# Designing a nanobody against N-(5'-phosphoribosyl)anthranilate isomerase

The target is N-(5'-phosphoribosyl)anthranilate isomerase from *Pseudooctadecabacter*, possibly just one domain of it.

Target sequence: MTYQITAPRTRVHGNMWLHQIFQCRAAETGGIIKRQLHDVEKEVGLGVLIHEVKRRNFRLLRTNAHVIIICDPGPIRVLV

Starting nanobody, numbered sequentially along the chain: EVQLVESGGGLVQAGGSLRLSCVASGITIDKYLMAWYRQPPGNERDWVATIRPSGTDYADSVKGRFTVSRDNAKNTLYLQMNSLEPEDTATYYCWDNRYNIWGQGTLVTVSS

Folding the sequences together gives this model.
Amino acid sequence: MTYQITAPRTRVHGNMWLHQIFQCRAAETGGIIKRQLHDVEKEVGLGVLIHEVKRRNFRLLRTNAHVIIICDPGPIRVLV
Amino acid sequence: EVQLVESGGGLVQAGGSLRLSCVASGITIDKYLMAWYRQPPGNERDWVATIRPSGTDYADSVKGRFTVSRDNAKNTLYLQMNSLEPEDTATYYCWDNRYNIWGQGTLVTVSS
Repeated sequence: MTYQITAPRTRVHGNMWLHQIFQCRAAETGGIIKRQLHDVEKEVGLGVLIHEVKRRNFRLLRTNAHVIIICDPGPIRVLV
Repeated sequence: EVQLVESGGGLVQAGGSLRLSCVASGITIDKYLMAWYRQPPGNERDWVATIRPSGTDYADSVKGRFTVSRDNAKNTLYLQMNSLEPEDTATYYCWDNRYNIWGQGTLVTVSS
């Protein structure tokens, strides 16, 4: 299907939504991006997010409610 | 056009030191995340060090021996490598996360 909706500039969906979440200072400087898991699943699906995070050499964590993108190539150490 | 060019590699004896340089053109490196990776012969590319506004971070295998830094006036990223070991033998690459761009690499060979 695929029908496309032309959204206002302040509302984005799908691949544009995905691209826009990485248009931030955190993505350029090694920060952290948090999004609702529900929004990820609705807009692109978790698999698409995983692919994009890998392509960027970032790391990805998931909780029951959120995804957490660590915009840094270093390892993650879980302390608890 | 955006380019990263590494230099400073060579042959060095174990225990020696080298400083690698990565000159950036077409982008500024100040205030952004950049990293060094290395690819040992016959192996995958491994993360070595990151520099970003909040500080620096290192792979466990190089902590205390390697230091990443930058000179914003020269638009150059550095990797100071001290107490080199044969296991540090690799092609070293600099990387910019904004453009996902790599340099051509510079070979470091550490002999025992």

Every structure and binding outcome here is computed, and none has been measured.

## 1. Y32D+R52M+P53L

Would Y32D+R52M+P53L be predicted to bind less well than the starting design? Yes, far less well, and the start remains the incumbent. In that design, the binder's Tyr32 rests against target Glu28, Arg52 forms a salt bridge with target Asp72, and Pro53 lies on target Thr29. The variant has no reliable docked position. Adding an acid near Glu28, removing the salt bridge and replacing a rigid proline could each contribute.

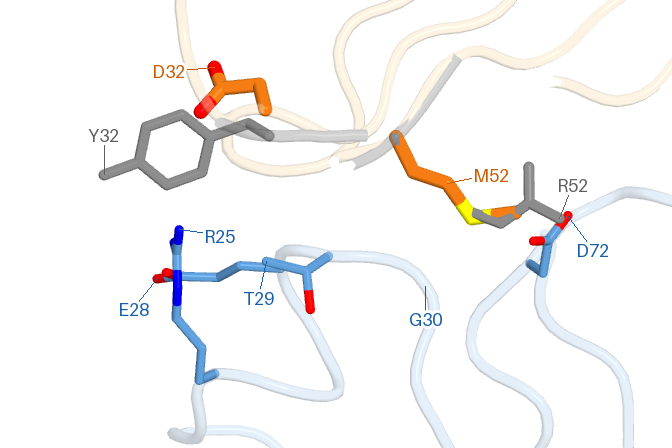
R52M and Y32D, laid onto the earlier design's pose near target Glu28 and Asp72, with old side chains gray, new ones orange and target residues blue. In every panel, a dashed line is a polar contact in that particular model; the description keeps to bonds found in a majority of the models.

## 2. N100L

What effect does N100L have on predicted binding? A favourable one, and this variant becomes the incumbent. Asn100, in the binder's CDR3 loop, hydrogen-bonds to the backbone of target Arg55, whereas leucine packs against target Arg56. Arginine has a hydrocarbon stretch below its charged tip, and covering it may be worth more than a hydrogen bond that water can also supply.

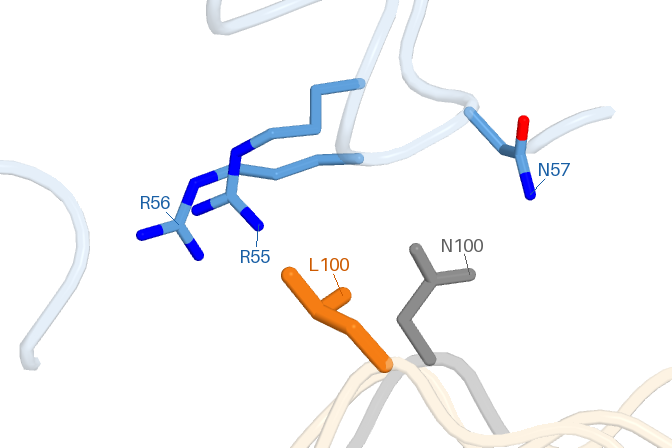
N100L beside target Arg55, Arg56 and Asn57.

## 3. Y32R+N97I

Does Y32R+N97I leave predicted binding unchanged? Yes, more or less, so the incumbent stays. In the binder, Arg32 only grazes target Glu28, while Ile97 trades a hydrogen bond to the backbone of target Ala27 for packing on Ala27 and Glu28, keeping contact with Phe58. Binder Arg98 gains a salt bridge to Glu28, but binder Lys31 loses its backbone hydrogen bond to target Arg25. Gains and losses may simply cancel.

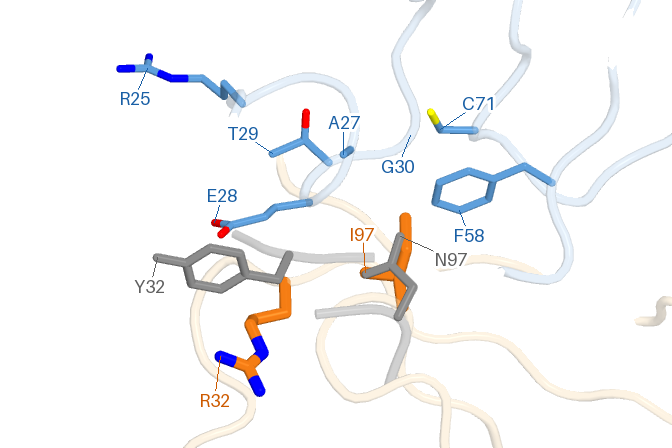
N97I and Y32R near target Ala27, Glu28 and Phe58.

## 4. L33I+A35G

Does L33I+A35G cost anything in predicted binding? Yes, a great deal, and it is dropped. The incumbent's Leu33, in CDR1, makes a backbone-to-backbone hydrogen bond with target Glu28 and packs against Thr29, Asp72 and Pro73. Its Ala35 just brushes Pro73. The variant cannot be placed with confidence. Glycine might loosen the strand supporting position 33, but the two changes are not separated here.

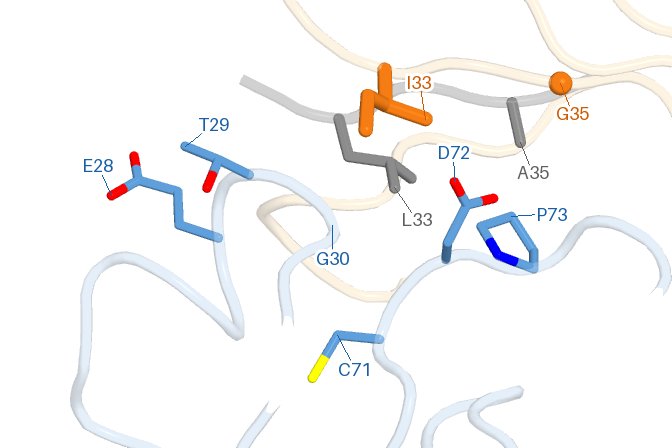
L33I and A35G near target Glu28, Thr29, Asp72 and Pro73.

## 5. Y32F+L33H

Could Y32F+L33H give a tighter predicted hold on the target? No, a far looser one, with no dependable pose, so the incumbent stands. Phenylalanine keeps the ring that binder Tyr32 lays against target Glu28. Histidine is the bigger departure, putting a polar ring where leucine fits against target Thr29, Asp72 and Pro73. That makes it the likelier cause, though this pair cannot prove it.

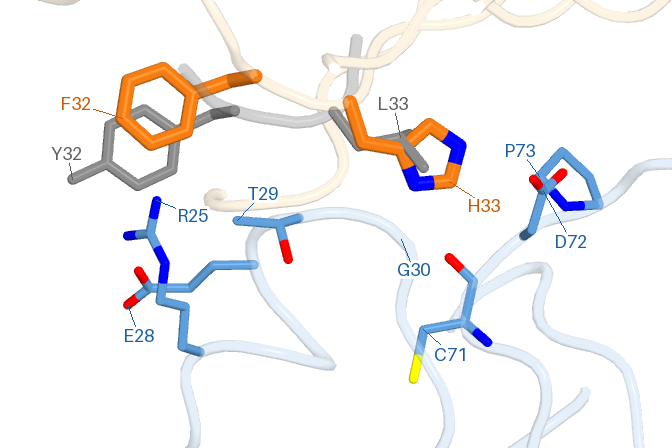
L33H and Y32F near target Glu28, Thr29 and Pro73.

## 6. T50F+R98K

Would T50F+R98K be expected to bind less well than the incumbent? Yes, far less well, and neither change is kept. The binder's Thr50, in CDR2, lies at the very edge of contact with target Asp72 and Pro73, and its Arg98 leans on target Glu28. No convincing complex emerges. Phenylalanine may be too bulky for the gap, or lysine may be a poor substitute for arginine's broad, flat tip.

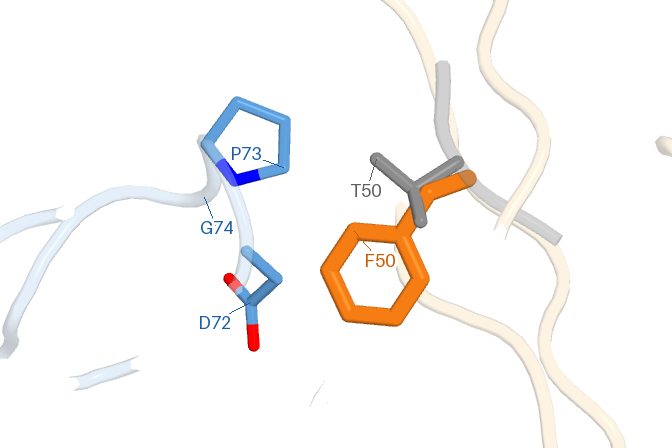
T50F beside target Asp72, Pro73 and Gly74.

## 7. L33E

Does L33E leave predicted binding unchanged? No, it falls sharply, no trustworthy pose remains, and the change is discarded. This single substitution shows how sensitive binder position 33 is. Glutamate would bring a negative charge into leucine's packing site, near the target's acidic Glu28 and Asp72. Repulsion and the cost of shielding a charge from water are both plausible reasons.

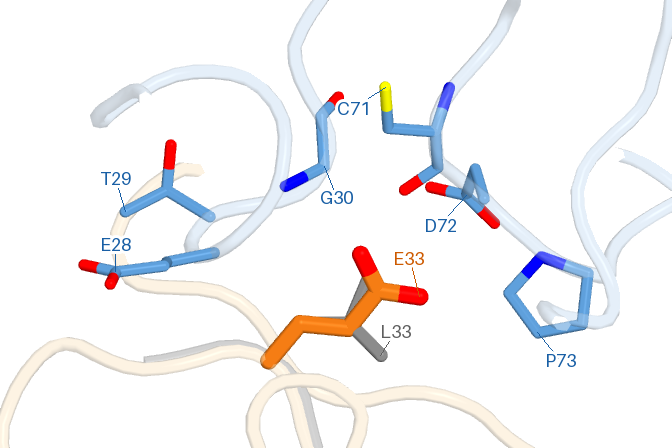
L33E, laid onto the earlier design's pose near target Glu28, Thr29, Asp72 and Pro73.

## 8. R98E

Does R98E carry a cost in predicted binding? Yes, a large one, so arginine stays. The binder's Arg98 rests on target Glu28, a positive side chain beside a negative one. Reversing the charge leaves the variant without a credible docked position, probably because it sets two acids side by side.

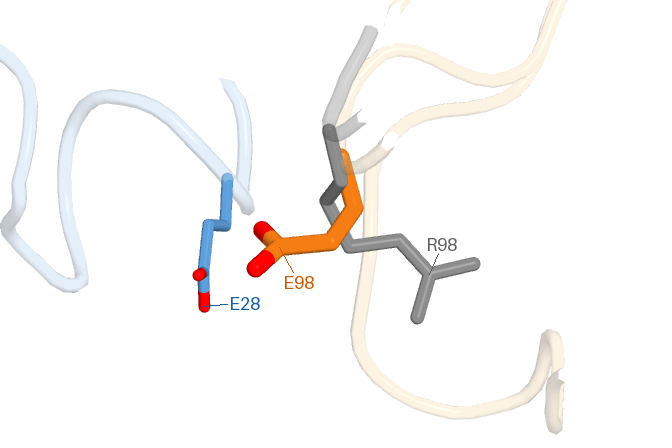
R98E, laid onto the earlier design's pose beside target Glu28.

## 9. N97Y

Could N97Y tighten the binder's modelled hold? No, it loosens it, and the incumbent stays. Tyr97 gives up the hydrogen bond to the backbone of target Ala27 and spreads across target Arg56, Asn57, Phe58 and Pro73. Meanwhile binder Leu33 shifts from target Asp72 and Pro73 toward Gly30 and Phe58, and binder Lys31 loses its bond to target Arg25. The ring finds a broad surface, but perhaps its hydroxyl fits poorly or the rearrangement costs too much.

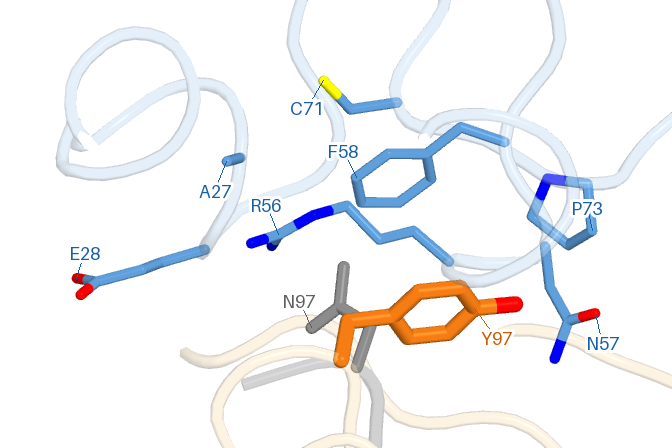
N97Y among target Arg56, Asn57, Phe58 and Pro73.

## 10. D30N+Y99H

How does D30N+Y99H affect predicted binding? It improves it, and this variant takes over as the incumbent. Neither binder position touches the target steadily, before or after. The only new contact is between the binder's framework residue Tyr37 and target Asn57. An indirect effect on loop shape or charge is possible, but the contacts do not really explain the gain.

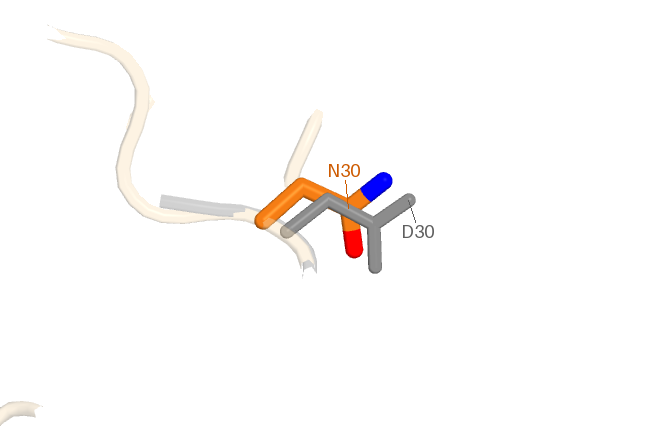
D30N, with no target residue close enough to be drawn.

## 11. K31R+Y32L+L100Y

Would K31R+Y32L+L100Y be predicted to bind less well than the incumbent? Yes, and it is set aside. The binder's Arg31 loses the backbone hydrogen bond to target Arg25 and instead brings a like charge near it. Leu32 still packs on target Glu28, and Tyr100 lies against target Arg55 and Arg56, hydrogen-bonding to the latter. Binder Arg98 also gains a salt bridge to Glu28. The unfavourable pairing with Arg25 may outweigh these additions, though no change is tested alone.

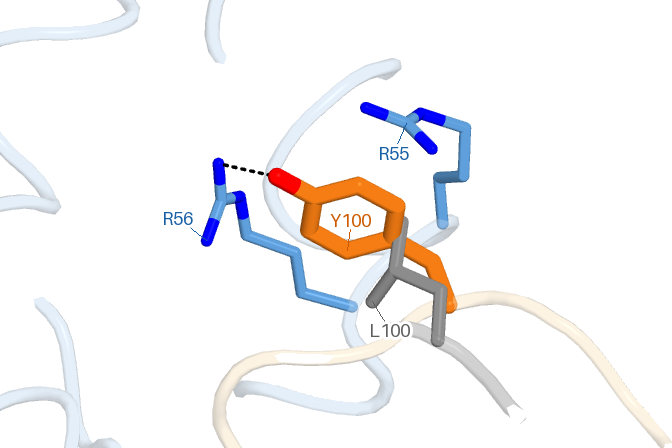
L100Y beside target Arg55 and Arg56.

## 12. K31G+Y32K

Does K31G+Y32K cost anything in predicted binding? Yes, binding weakens, and the incumbent is retained. The binder's Lys32 packs against target Glu28 and forms a salt bridge with it. Gly31, however, loses the backbone hydrogen bond to target Arg25 and only skims Thr29. Glycine may make CDR1 too flexible, and a salt bridge exposed to water often repays little.

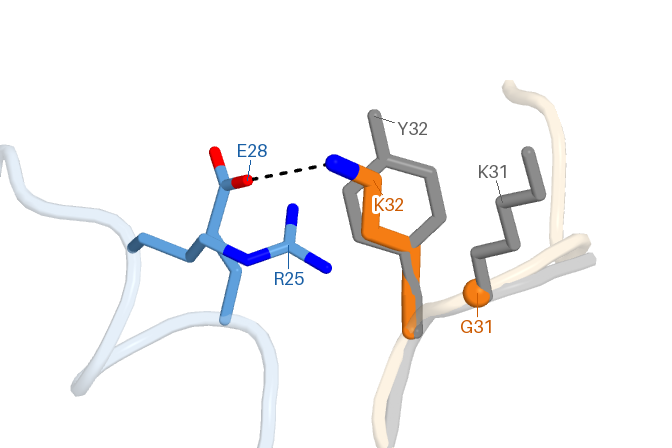
Y32K and K31G near target Arg25 and Glu28.

## 13. L33H+L100N

Could L33H+L100N give a firmer predicted grip? No, a much weaker one, with no reliable pose, and it goes no further. Polar residues replace the binder's leucines at both the site beside target Thr29 and Pro73 and the one on target Arg56. Returning to Asn100 undoes an earlier gain, but the starting design docks with that residue, so suspicion again falls mainly on His33.

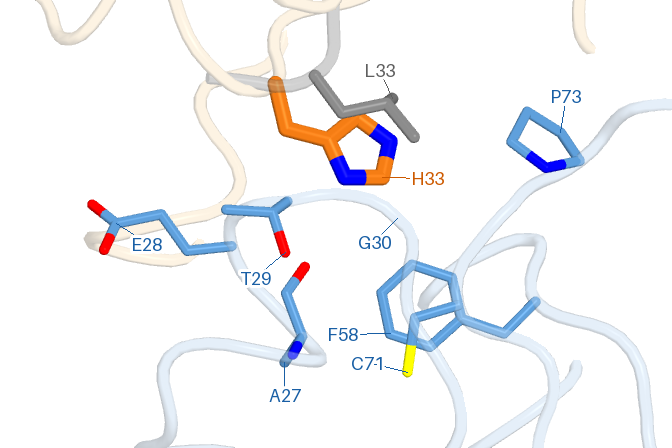
L33H near target Glu28, Thr29, Phe58 and Pro73.

## 14. Y32K+P53L+L100K

Is predicted binding the same with Y32K+P53L+L100K? No, it drops steeply, and the incumbent stays. The changes replace binder residues that rest on target Glu28, Thr29 and Arg56, respectively, and no convincing complex results. Lys32 has already appeared in a docked variant, so it is the weaker suspect. Lys100 could be repelled by target Arg55 and Arg56, and Leu53 could disturb CDR2.

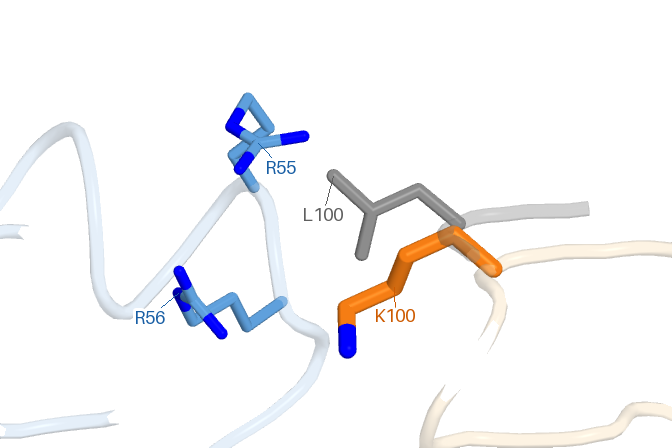
L100K beside target Arg55 and Arg56.

## 15. P53L

What does P53L do to predicted binding by itself? It harms it severely, leaving no dependable pose, so proline stays. The binder's Pro53 sits against target Thr29, and its ring restricts the CDR2 backbone right beside Arg52, the partner of target Asp72. Leucine probably loses that shape or crowds Thr29. This change alone could account for the large losses in variants 1 and 14.

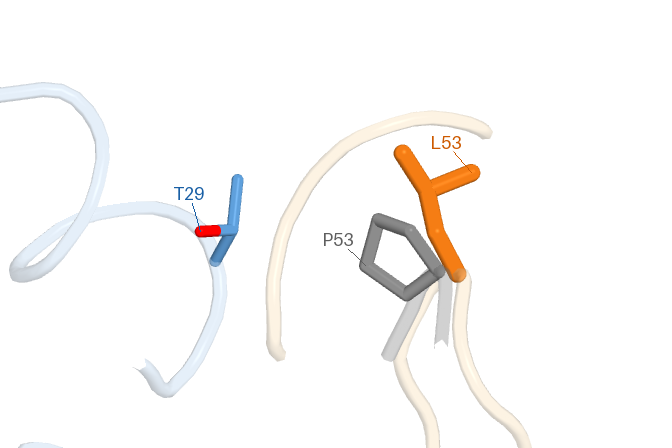
P53L beside target Thr29.

## 16. I29L+L33I+N97F

Would I29L+L33I+N97F be expected to bind less well than the incumbent? No, it binds better in the prediction and becomes the incumbent. Binder position 29 makes no steady contact either way. Ile33 keeps the backbone hydrogen bond with target Glu28 and packs on Glu28, Thr29, Gly30 and Asp72. Phe97 gives up the bond to target Ala27 and covers Asn57, Phe58 and Pro73, the last of which position 33 no longer touches.

The two side chains appear to divide the surface well, although neither can claim the gain alone. Isoleucine is evidently acceptable in this setting, which points to Gly35 or the particular pairing as the trouble in variant 4.

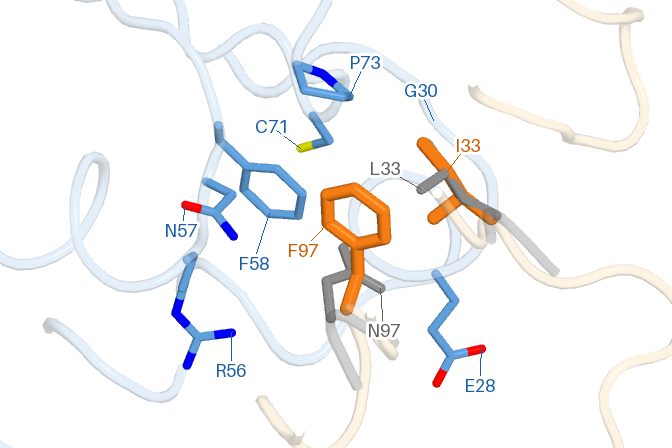
L33I and N97F near target Glu28, Gly30, Asn57, Phe58 and Pro73.

## 17. L100A

Is there a predicted cost to L100A? Yes, binding declines, and leucine is kept. The binder's Ala100 no longer packs on target Arg56 and scarcely reaches Arg55. Farther away, the salt bridge between binder Asp60 and target Arg77 disappears too. Together with N100L, this suggests that position 100 needs enough nonpolar bulk to reach Arg56.

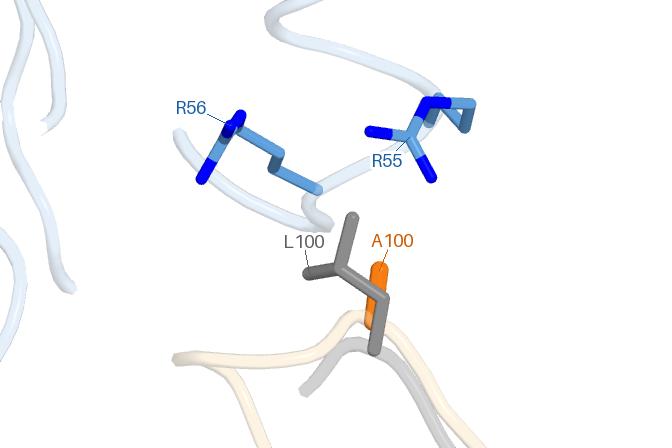
L100A beside target Arg55 and Arg56.

## 18. I33L+M34A+D57S

Could I33L+M34A+D57S strengthen the modelled hold? No, it stays similar, and the incumbent remains. The binder's Leu33 packs on target Thr29, Gly30 and Phe58 but lacks the backbone hydrogen bond with Glu28. Binder Asn30 now bonds to the Glu28 backbone instead, which may compensate. Binder positions 34 and 57 have no steady target contact before or after.

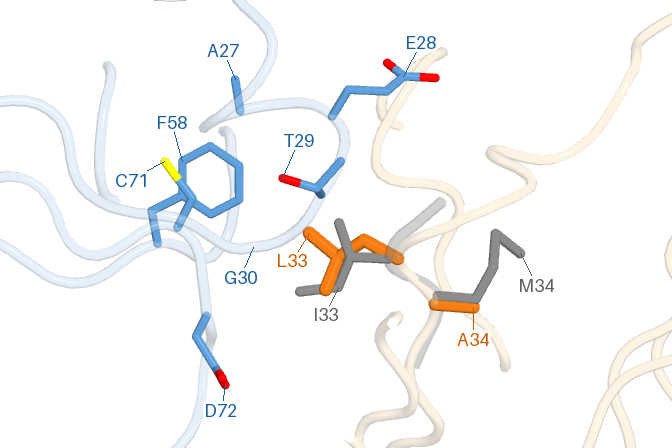
I33L and M34A near target Glu28, Thr29, Gly30 and Phe58.

## 19. I33L+M34A

Does I33L+M34A leave predicted binding unchanged? Yes, essentially, so the incumbent stays. The binder's Leu33 again settles on target Thr29, Gly30 and Phe58, while its Asn30 takes over the hydrogen bond to the Glu28 backbone. The resemblance to variant 18 suggests that D57S matters little. Since Leu33 does about as well here, Phe97 becomes a plausible, though unproven, source of the gain in variant 16.

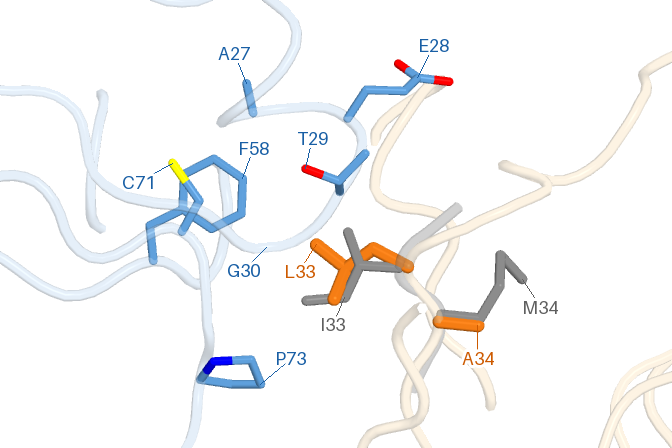
I33L and M34A near target Thr29, Gly30, Phe58 and Pro73.

## What this target wants from a binder

The best design overall is variant 16, which carries I29L+D30N+L33I+N97F+Y99H+N100L relative to the start. It is predicted to bind far better than the starting nanobody, with moderate confidence in the modelled interface.

Final sequence: EVQLVESGGGLVQAGGSLRLSCVASGITLNKYIMAWYRQPPGNERDWVATIRPSGTDYADSVKGRFTVSRDNAKNTLYLQMNSLEPEDTATYYCWDFRHLIWGQGTLVTVSS

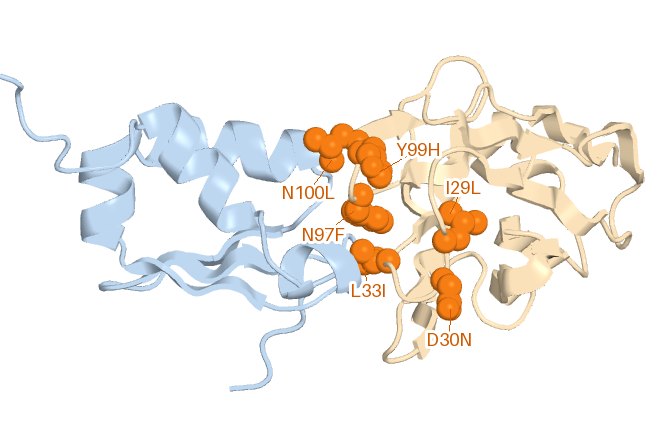
The whole final complex, with the target pale blue, the binder pale orange and side chains that differ from the start as orange spheres.

The predictions favor leucine or isoleucine at binder position 33, against target Thr29 and Gly30, and leucine at 100, against target Arg56. Phenylalanine at 97 suits the patch formed by target Asn57, Phe58 and Pro73, though it is only tested with other changes. Proline at 53 and arginine at 98 are worth keeping, beside target Thr29 and Glu28 respectively.

Around these, the best model retains salt bridges from binder Arg52 to target Asp72 and from binder Asp60 to target Arg77. Aromatic binder residues supply further packing: Tyr32 on target Glu28, Trp47 along Pro73 to Pro75, Tyr37 on Asn57, and Trp95 on Arg56 and Asn57. None of these is changed alone, so their individual worth is unknown.

The predictions argue against glutamate at binder positions 33 or 98, leucine at 53, alanine at 100, tyrosine as a lone change at 97, and probably histidine at 33. Variants that add a salt bridge to target Glu28 show no net gain. On the whole, the models favor well-fitted nonpolar side chains, with acids kept away from target Glu28 and the shape of CDR2 preserved.